Shaping a nanobody against a Hallella multisaccharivorax lipoprotein

Our target is a putative lipoprotein from Hallella multisaccharivorax, or possibly one domain of it. The site spans helices, strands and loops, mixing aliphatic and aromatic side chains with polar and charged ones.

The target sequence: MRHKKLLFLTLMTFFLTACHRATLEDMAAKTASDYTERYCPTPVEDFQRTDSITFDRGTHTFSYYYTLTGKIDDPAVIEKGEKQILATIIGSLKENTSMKDYKQAGYNFRYVYRSQKNGNVMIDKTFKQKDYK

The starting nanobody, a VHH of 121 residues: EVQLVESGGGLVQPGGSLRLSCAASGSIKNVLLQAWYRQAPGKGRELVAGIFIFFLIFYADSVKGRFTISRDNAKNTLYLQMNSLRPEDTAVYYCAFRILSSDLFGWETYWGQGTLVTVSS

The predicted pose of the binder on its target:
Amino acid sequence: MRHKKLLFLTLMTFFLTACHRATLEDMAAKTASDYTERYCPTPVEDFQRTDSITFDRGTHTFSYYYTLTGKIDDPAVIEKGEKQILATIIGSLKENTSMKDYKQAGYNFRYVYRSQKNGNVMIDKTFKQKDYK
Amino acid sequence: EVQLVESGGGLVQPGGSLRLSCAASGSIKNVLLQAWYRQAPGKGRELVAGIFIFFLIFYADSVKGRFTISRDNAKNTLYLQMNSLRPEDTAVYYCAFRILSSDLFGWETYWGQGTLVTVSS
């Protein structure tokens, strides 16, 4: 009797947890794919465009792919400014509330910046929960 | 949210000078670009000068050597010093800040209301 009741409570807890995880993953994947299909590649604005946003279910990682153009499409400029670019991004991640469920679940946020001139990656940084909590 | 208020526009003779100010409210640590744009009557809005990530300064070719962008971090204010003004500099000048959007998927530009600069005899 007690073992059946304990097993039933354990099974219910497992099912509720599994359903919540699947729903959040599905929401993340849909959000990324919907944005990419509707808007990407975006127009260039202020020397930058968004090429795509993806979500990887295996790593729970949002990836944001950008192309840099014009005056900032220069590896020396980006190398000099990389710390400030990353500080701007992490500051926004810390203050953001609309992605709260993903942040509380420990999802990762990856930012990739490429040169328009040659396609080379100039920044590829993943922020984990320890970085934005 | 960032709110931007421009000031300093007016009527000036050719060869004169003006200094535009853009007071920003709110945190700017998540700002990628701080810039001045202008829009002349019947024309599109064009970039005049900008500061990318708080250190990289750039100018439109038409204003190089005449205009200077700067900022005062203590006052949270962006400036545009305009010297040797010409009639073709006549436009509404807008301050703009580019900030990571609230959904973290894109970047948004916040605009001030604009300030009119008229260069005329």
């Amino acid at each position: 009797m007690r073992h059946k009741k304990l097993l039933f409570l354990t099974l219910m807890t497992f099912f509720l947890t599994a359903c919540h995880r699947a729903t959040l993953e599905d929401m993340a994947a849909k959000t990324a794919s919907d944005y990419t299909e509707r808007y990407c590649p975006t127009p260039v604005e202020d020397f930058q465009r968004t090429d795509s946003i993806t979500f990887d279910r295996g790593t729970h990682t949002f990836s944001y792919y950008y192309t840099l153009t014009g005056k900032i499409d220069d590896p020396a400029v980006i190398e000099k400014g990389e710390k400030q670019i990353l500080a701007t991004i992490i500051g926004s991640l810390k203050e953001n509330t609309s992605m709260k469920d993903y942040k509380q679940a420990g999802y990762n946020f990856r930012y990739v910046y490429r040169s328009q001139k040659n396609g080379n990656v100039m920044i590829d940084k993943t922020f984990k929960q320890k970085d934005y909590k | 949210e960032v709110q931007l208020v421009e000031s300093g526009g007016g009527l000036v003779q050719p060869g004169g000078s003006l200094r535009l100010s853009c007071a920003a409210s709110g945190s700017i640590k998540n700002v990628l670009l701080q810039a001045w744009y202008r829009q002349a009557p019947g024309k599109g809005r064009e970039l005049v000068a900008g500061i990318f990530i708080f250190f990289l300064i750039f100018y439109a070719d038409s204003v190089k050597g005449r205009f200077t962008i700067s900022r005062d971090n203590a006052k949270n204010t962006l400036y545009l010093q305009m010297n040797s003004l010409r009639p073709e500099d006549t436009a509404v000048y807008y301050c703009a800040f580019r900030i990571l959007s609230s959904d973290l998927f894109g970047w948004e530009t916040y605009w001030g209301q604009g300030t009119l600069v008229t260069v005329s005899s």

Numbering runs sequentially along each chain, without an antibody scheme. Every structure and every effect on binding here comes from a prediction model, not a laboratory experiment. Each round alters the incumbent, the leading design at that point, and is judged against it.

Round 1. Asn30→Gly in CDR1 and Ile53→Leu in CDR2 are together predicted to be harmless. Glycine gives up a hydrogen bond to target Ser92, while leucine keeps target Gly81 and Ile85 but loses Gln84. With no net gain, neither is kept.

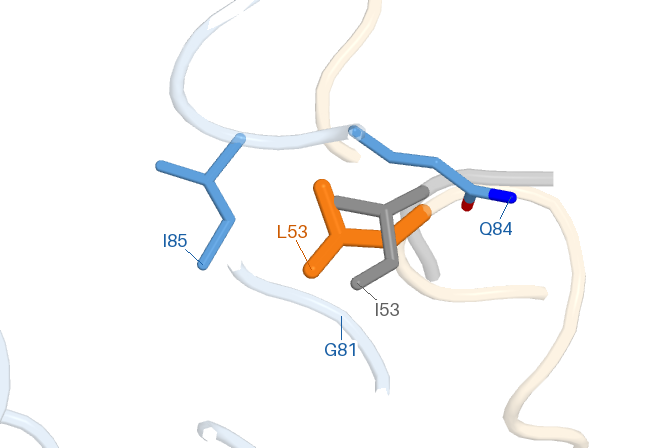
Ile53→Leu beside target Gly81, Gln84 and Ile85, with the old side chain gray, the new one orange and target residues blue. Only one of the repeated predictions is pictured each time, with dashes for its possible hydrogen bonds; the text follows the consensus of the predictions, so the two can differ.

Round 2. Leu33→Phe in CDR1 is computed to be neutral. The ring rests against target Asp46 just as leucine does, so the extra bulk apparently finds no new partner. The incumbent stands.

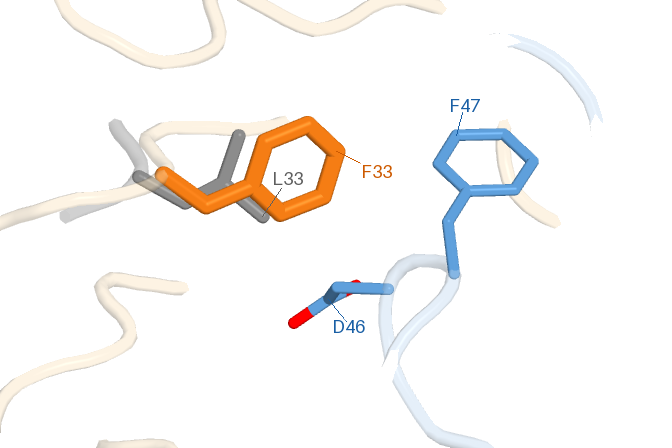
Leu33→Phe with target Asp46 and Phe47.

Round 3. We pair Lys29→Ile in CDR1 with Phe105→Leu in CDR3, and the predicted effect is harmless. Position 29 loses its salt bridge to target Glu95. Leucine retains target Thr31, Tyr35 and Ile53 but falls short of Phe62, Tyr64 and Met99. The contacts do not explain why these losses are tolerated, and the pair is set aside.

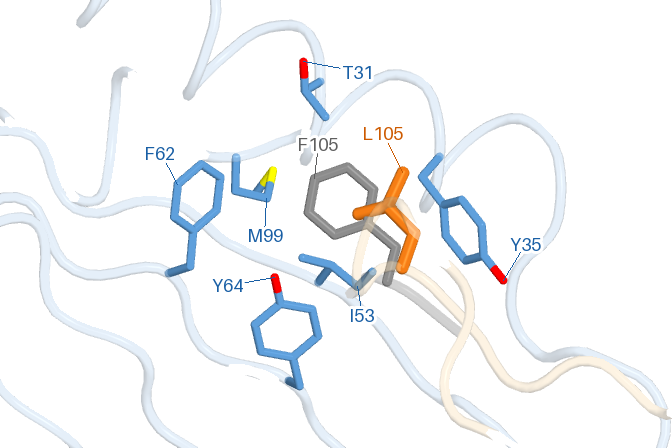
Phe105→Leu among target Thr31, Tyr35, Ile53, Phe62, Tyr64 and Met99.

Round 4. Asn30→Arg with Ile53→Val is computed to be favorable. Arginine preserves the hydrogen bond to target Ser92 and lays its long chain against Thr88 and Ser92. The smaller valine holds target Gln84 and Ile85 but leaves Gly81, and binder Phe52 gains target Val77. We cannot divide the credit, and both enter the incumbent.

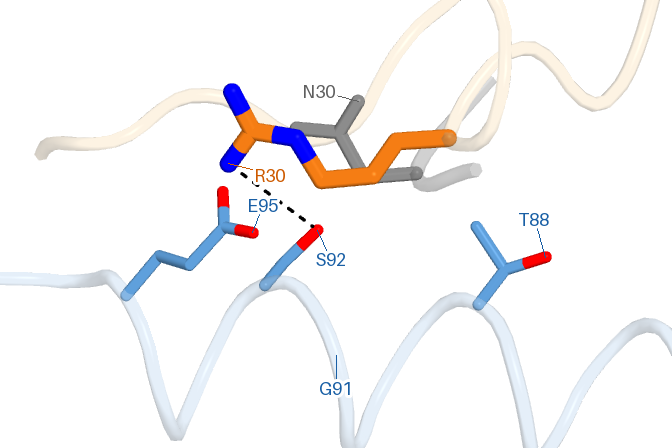
Asn30→Arg near target Thr88, Gly91, Ser92 and Glu95.

Round 5. Thr109→Arg in CDR3 is predicted to be helpful. Threonine hydrogen-bonds to target Glu45 and Asp46, whereas arginine forms salt bridges with both. A positive charge probably suits this acidic loop better than a neutral hydroxyl does. We carry it forward.

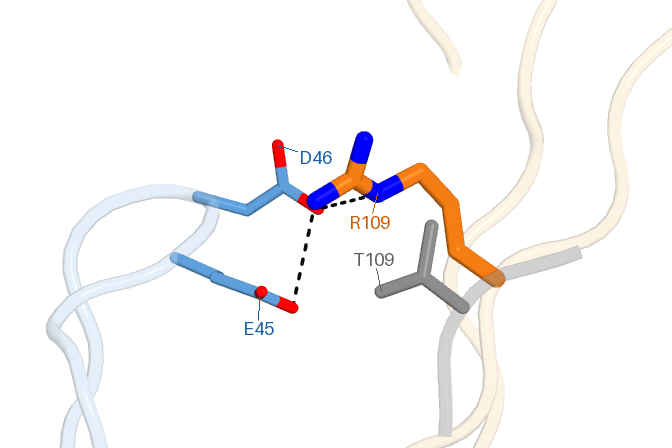
Thr109→Arg facing target Glu45 and Asp46.

Round 6. For Ser102→Asp in CDR3, the computed result is unfavorable. The backbone keeps its hydrogen bond to target Asn96 and adds one to Ser98, but binder Leu32 and Phe52 lose target Ile85 and Val77, respectively. Those distant hydrophobic losses may outweigh the local gain. Serine stays.

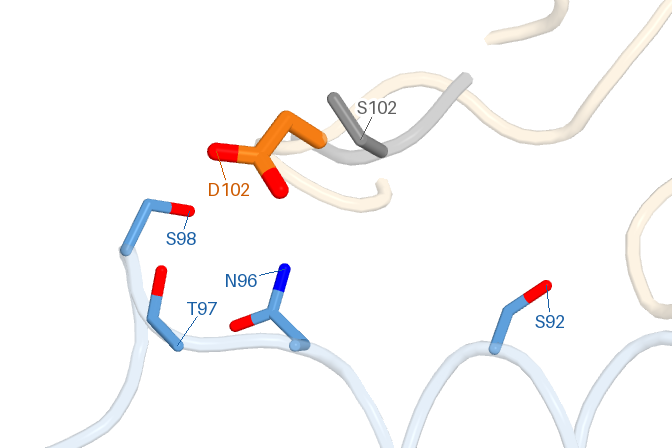
Ser102→Asp beside target Ser92, Asn96, Thr97 and Ser98.

Round 7. Ile28→Asn in CDR1 is predicted to be harmful. Neither side chain has a lasting hold on the target, so any effect is presumably indirect. Binder Arg30 loses its hydrogen bond to target Ser92, and Leu32 and Phe52 shed the same contacts as in round 6. We keep isoleucine.

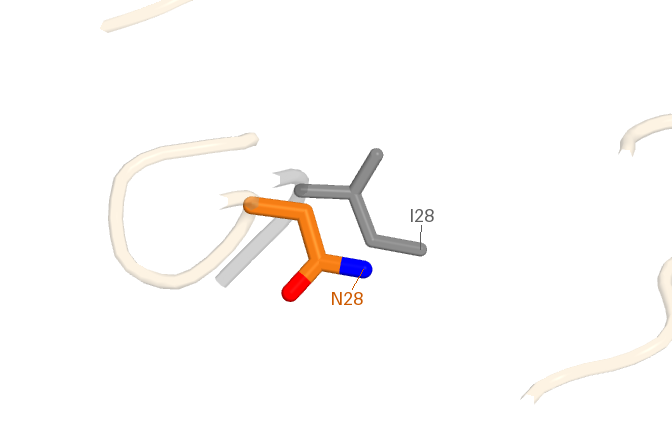
Ile28→Asn, with no target residue close enough to draw.

Round 8. Leu32→Ser, also in CDR1, is computed to be unfavorable. Leucine sits against target Ile85 and Thr88, and the short, polar serine reaches neither. Uncovering that helical surface is a plausible cost, so leucine remains.

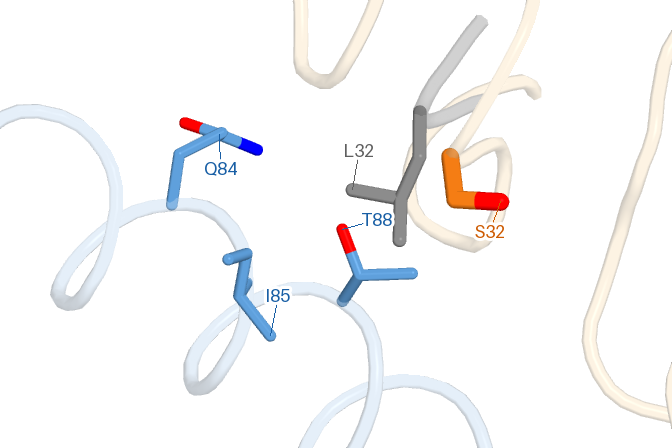
Leu32→Ser opposite target Gln84, Ile85 and Thr88.

Round 9. Combining Leu32→Tyr with Arg109→Ser is predicted to be very harmful. Tyrosine trades target Ile85 and Thr88 for contact and a hydrogen bond with Gln48, while serine forfeits the salt bridges to target Glu45 and Asp46. Either change could contribute, and both are dropped.

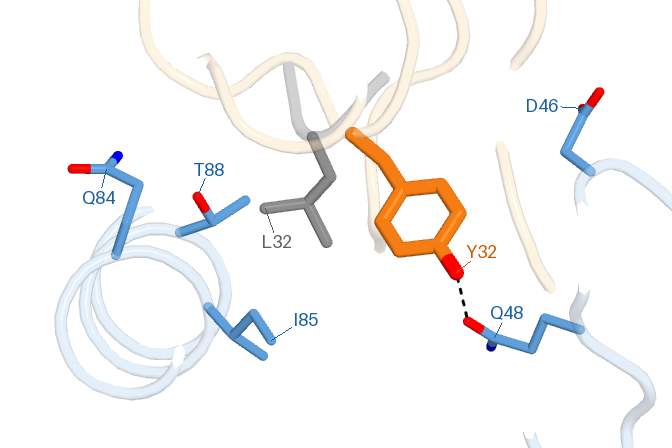
Leu32→Tyr with target Asp46, Gln48, Gln84, Ile85 and Thr88.

Round 10. Gly106→Val in CDR3 is computed to be favorable. Where glycine offers no side chain, valine nestles against target Tyr35, Ile53 and Tyr64. Its neighbors adjust too: binder Phe105 gains target Leu93 and Asn96, and binder Leu100 gains target Tyr111. Filling this hydrophobic patch and reseating the loop likely explain the gain. Valine joins the incumbent.

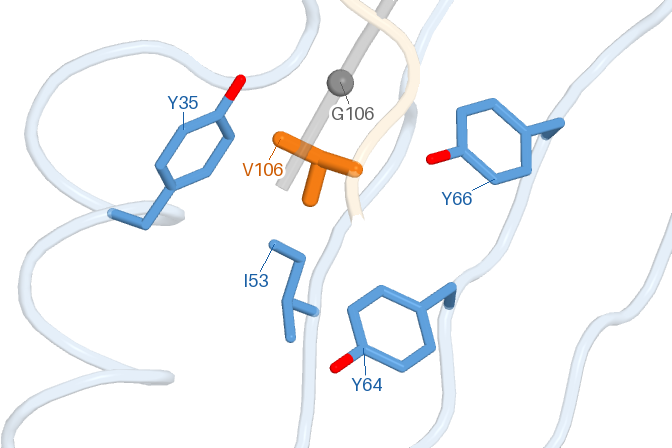
Gly106→Val among target Tyr35, Ile53, Tyr64 and Tyr66.

Round 11. The prediction for Arg30→Gln is harmless. In the current incumbent, arginine touches target Ser92 and forms a salt bridge with Glu95; glutamine lies against Thr88 and Gly91 instead. The charge pair seems replaceable, but with nothing gained, arginine stays.

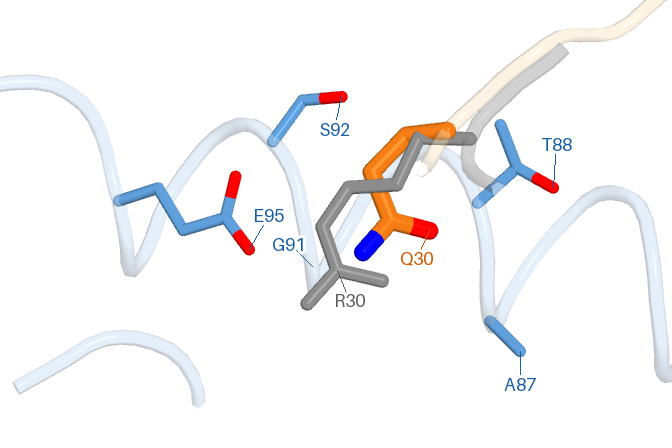
Arg30→Gln near target Ala87, Thr88, Gly91, Ser92 and Glu95.

Round 12. Leu32→Met is computed to make no real difference. Both side chains meet target Ile85, which neither serine nor tyrosine does, suggesting that this spot suits a medium-sized, non-aromatic hydrophobic residue. The incumbent is unchanged.

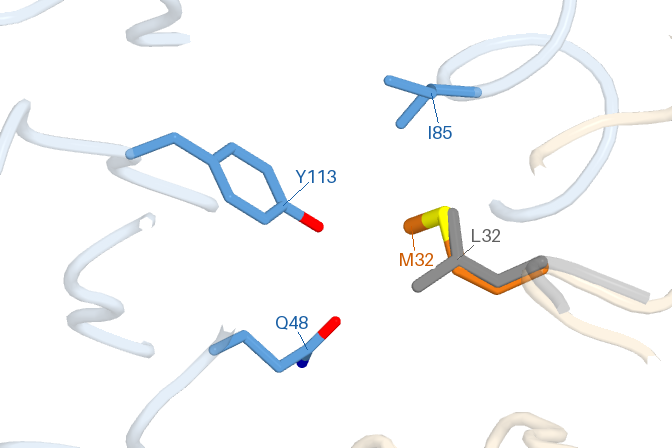
Leu32→Met with target Gln48, Ile85 and Tyr113.

Round 13. Phe105→Leu returns, this time alone, and is predicted to be helpful. With Val106 next door, position 105 now faces target Leu93, Asn96 and Phe109, and its backbone hydrogen-bonds to Tyr111. Leucine keeps all of these and swaps target Met99 for Ser92, while the backbone of binder Asp103 gains a bond to target Ser98. The smaller residue may fit these new surroundings better, although the comparison with round 3 is clouded by Lys29→Ile. We adopt it.

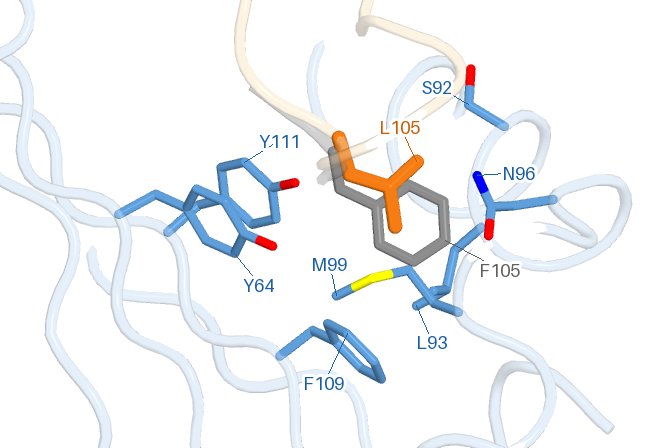
Phe105→Leu among target Tyr64, Ser92, Leu93, Asn96, Met99, Phe109 and Tyr111.

Round 14. On this incumbent, Ile28→Asn is predicted to be harmless. Position 28 still stays clear of the target, and only the contact between binder Leu104 and target Thr31 disappears. The penalty in round 7 seems to depend on the rest of the design. The substitution is not retained.

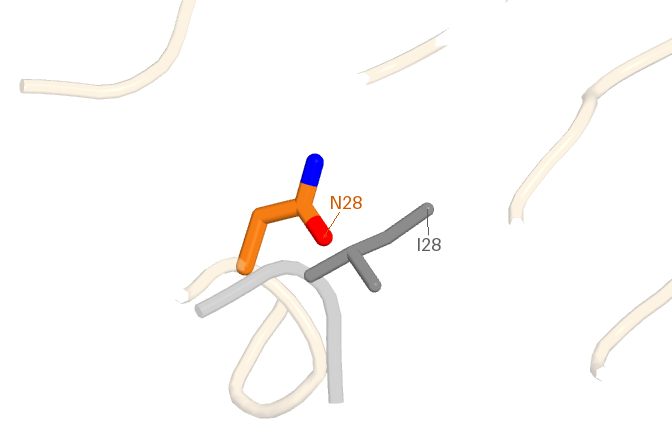
Ile28→Asn, with no target residue within drawing range.

Round 15. Phe58→Val in CDR2 is computed to be neutral. Valine keeps target Lys71 but loses Phe47. Binder Phe52 shifts from target Val77 and Ile78 toward Asp46 and Phe47, perhaps compensating. Phenylalanine stays.

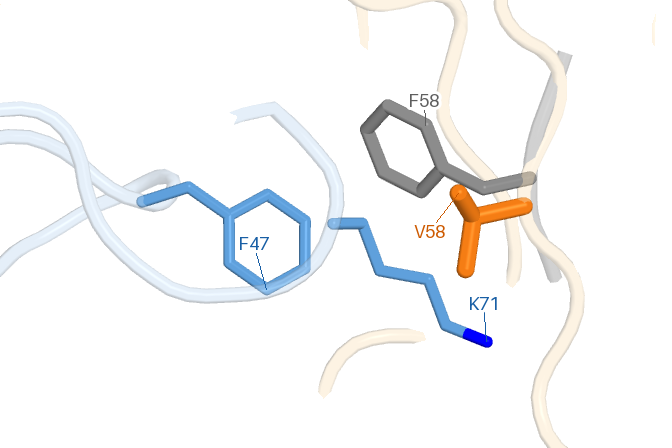
Phe58→Val beside target Phe47 and Lys71.

Round 16. Together, Ile28→Asn and Phe58→Val are predicted to be harmless. Asn28 remains away from the target, Val58 here reaches both target Phe47 and Lys71, and binder Phe52 makes the same shift. Two neutral changes add up to no advantage, so neither is taken.

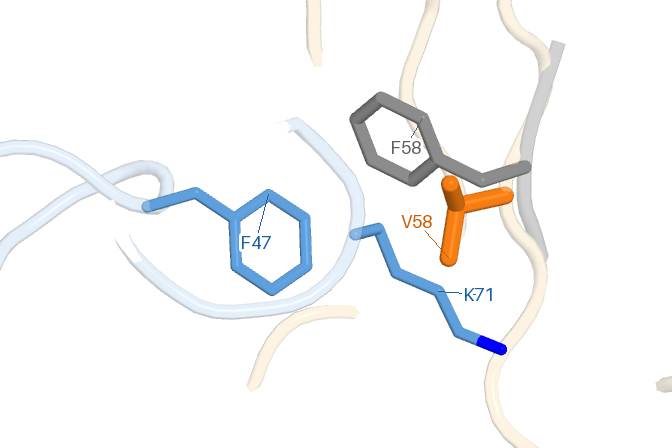
Phe58→Val, from the double substitution, with target Phe47 and Lys71.

Round 17. We revisit Ser102→Asp, and its computed effect is neutral. The backbone bonds to target Asn96 and Ser98 persist. Aspartate adds a hydrogen bond to Ser98 as binder Asp103 loses its own, a roughly even trade. The hydrophobic losses of round 6 do not recur, but serine stays.

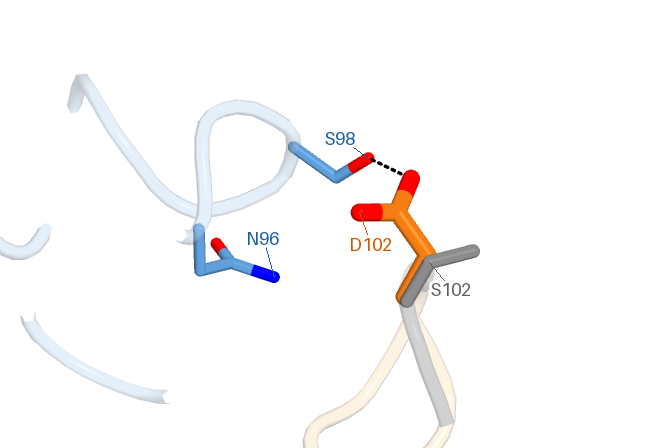
Ser102→Asp next to target Asn96 and Ser98.

Round 18. Arg98→Leu in CDR3 is predicted to be harmless. Leucine keeps target Gln48 but surrenders the salt bridges to Glu45 and Asp46. Binder Arg109 may serve that acidic pair well enough alone, and a new salt bridge between binder Lys29 and target Glu95 may offset the loss. The incumbent holds.

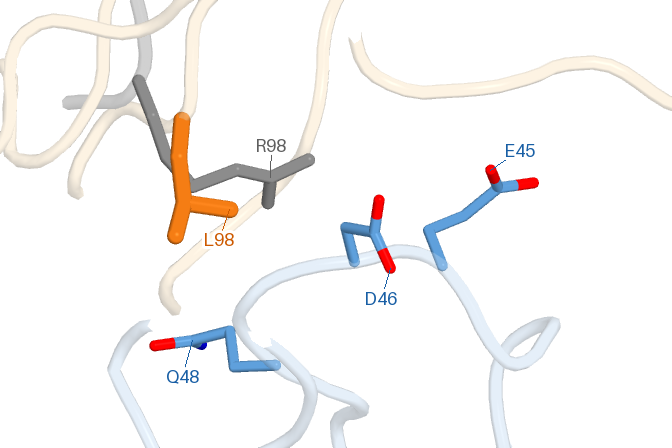
Arg98→Leu with target Glu45, Asp46 and Gln48.

The best design overall is the one from round 13, carrying Asn30→Arg, Ile53→Val, Phe105→Leu, Gly106→Val and Thr109→Arg. Its predicted binding is far better than that of the starting nanobody, and its interface is modelled with confidence.

The final sequence: EVQLVESGGGLVQPGGSLRLSCAASGSIKRVLLQAWYRQAPGKGRELVAGIFVFFLIFYADSVKGRFTISRDNAKNTLYLQMNSLRPEDTAVYYCAFRILSSDLLVWERYWGQGTLVTVSS

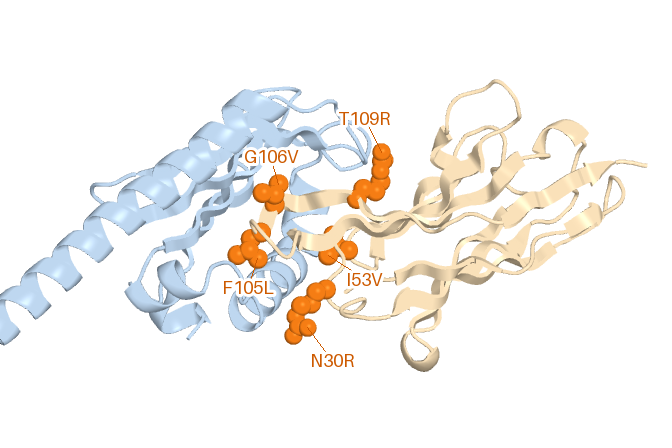
The final complex, with the target pale blue, the binder pale orange and the side chains that differ from the start as orange spheres.

So what does this target want? The predictions favor a hydrophobic CDR3, with valine at 106 against target Tyr35, Ile53 and Tyr64, and leucine at 105 against target Leu93 and Phe109. Binder Trp107, never varied, lies against target Tyr66, Ile89 and Tyr113, and backbone hydrogen bonds tie the loop to the target. At the acidic pair, target Glu45 and Asp46, the predictions favor arginine at binder position 109; with it present, Arg98 is replaceable.

On the helical side, binder Phe52 through Leu56 form a hydrophobic cover over the stretch from target Val77 to Ile85, and position 32 fares best with leucine or methionine. Positions 30, 33 and 58 tolerate the alternatives tried. The predictions argue against serine at 32, and strongly against combining tyrosine there with the loss of Arg109. Asparagine at 28 and aspartate at 102 are neutral at best, and their shifting outcomes remind us to judge each substitution in the design that will carry it.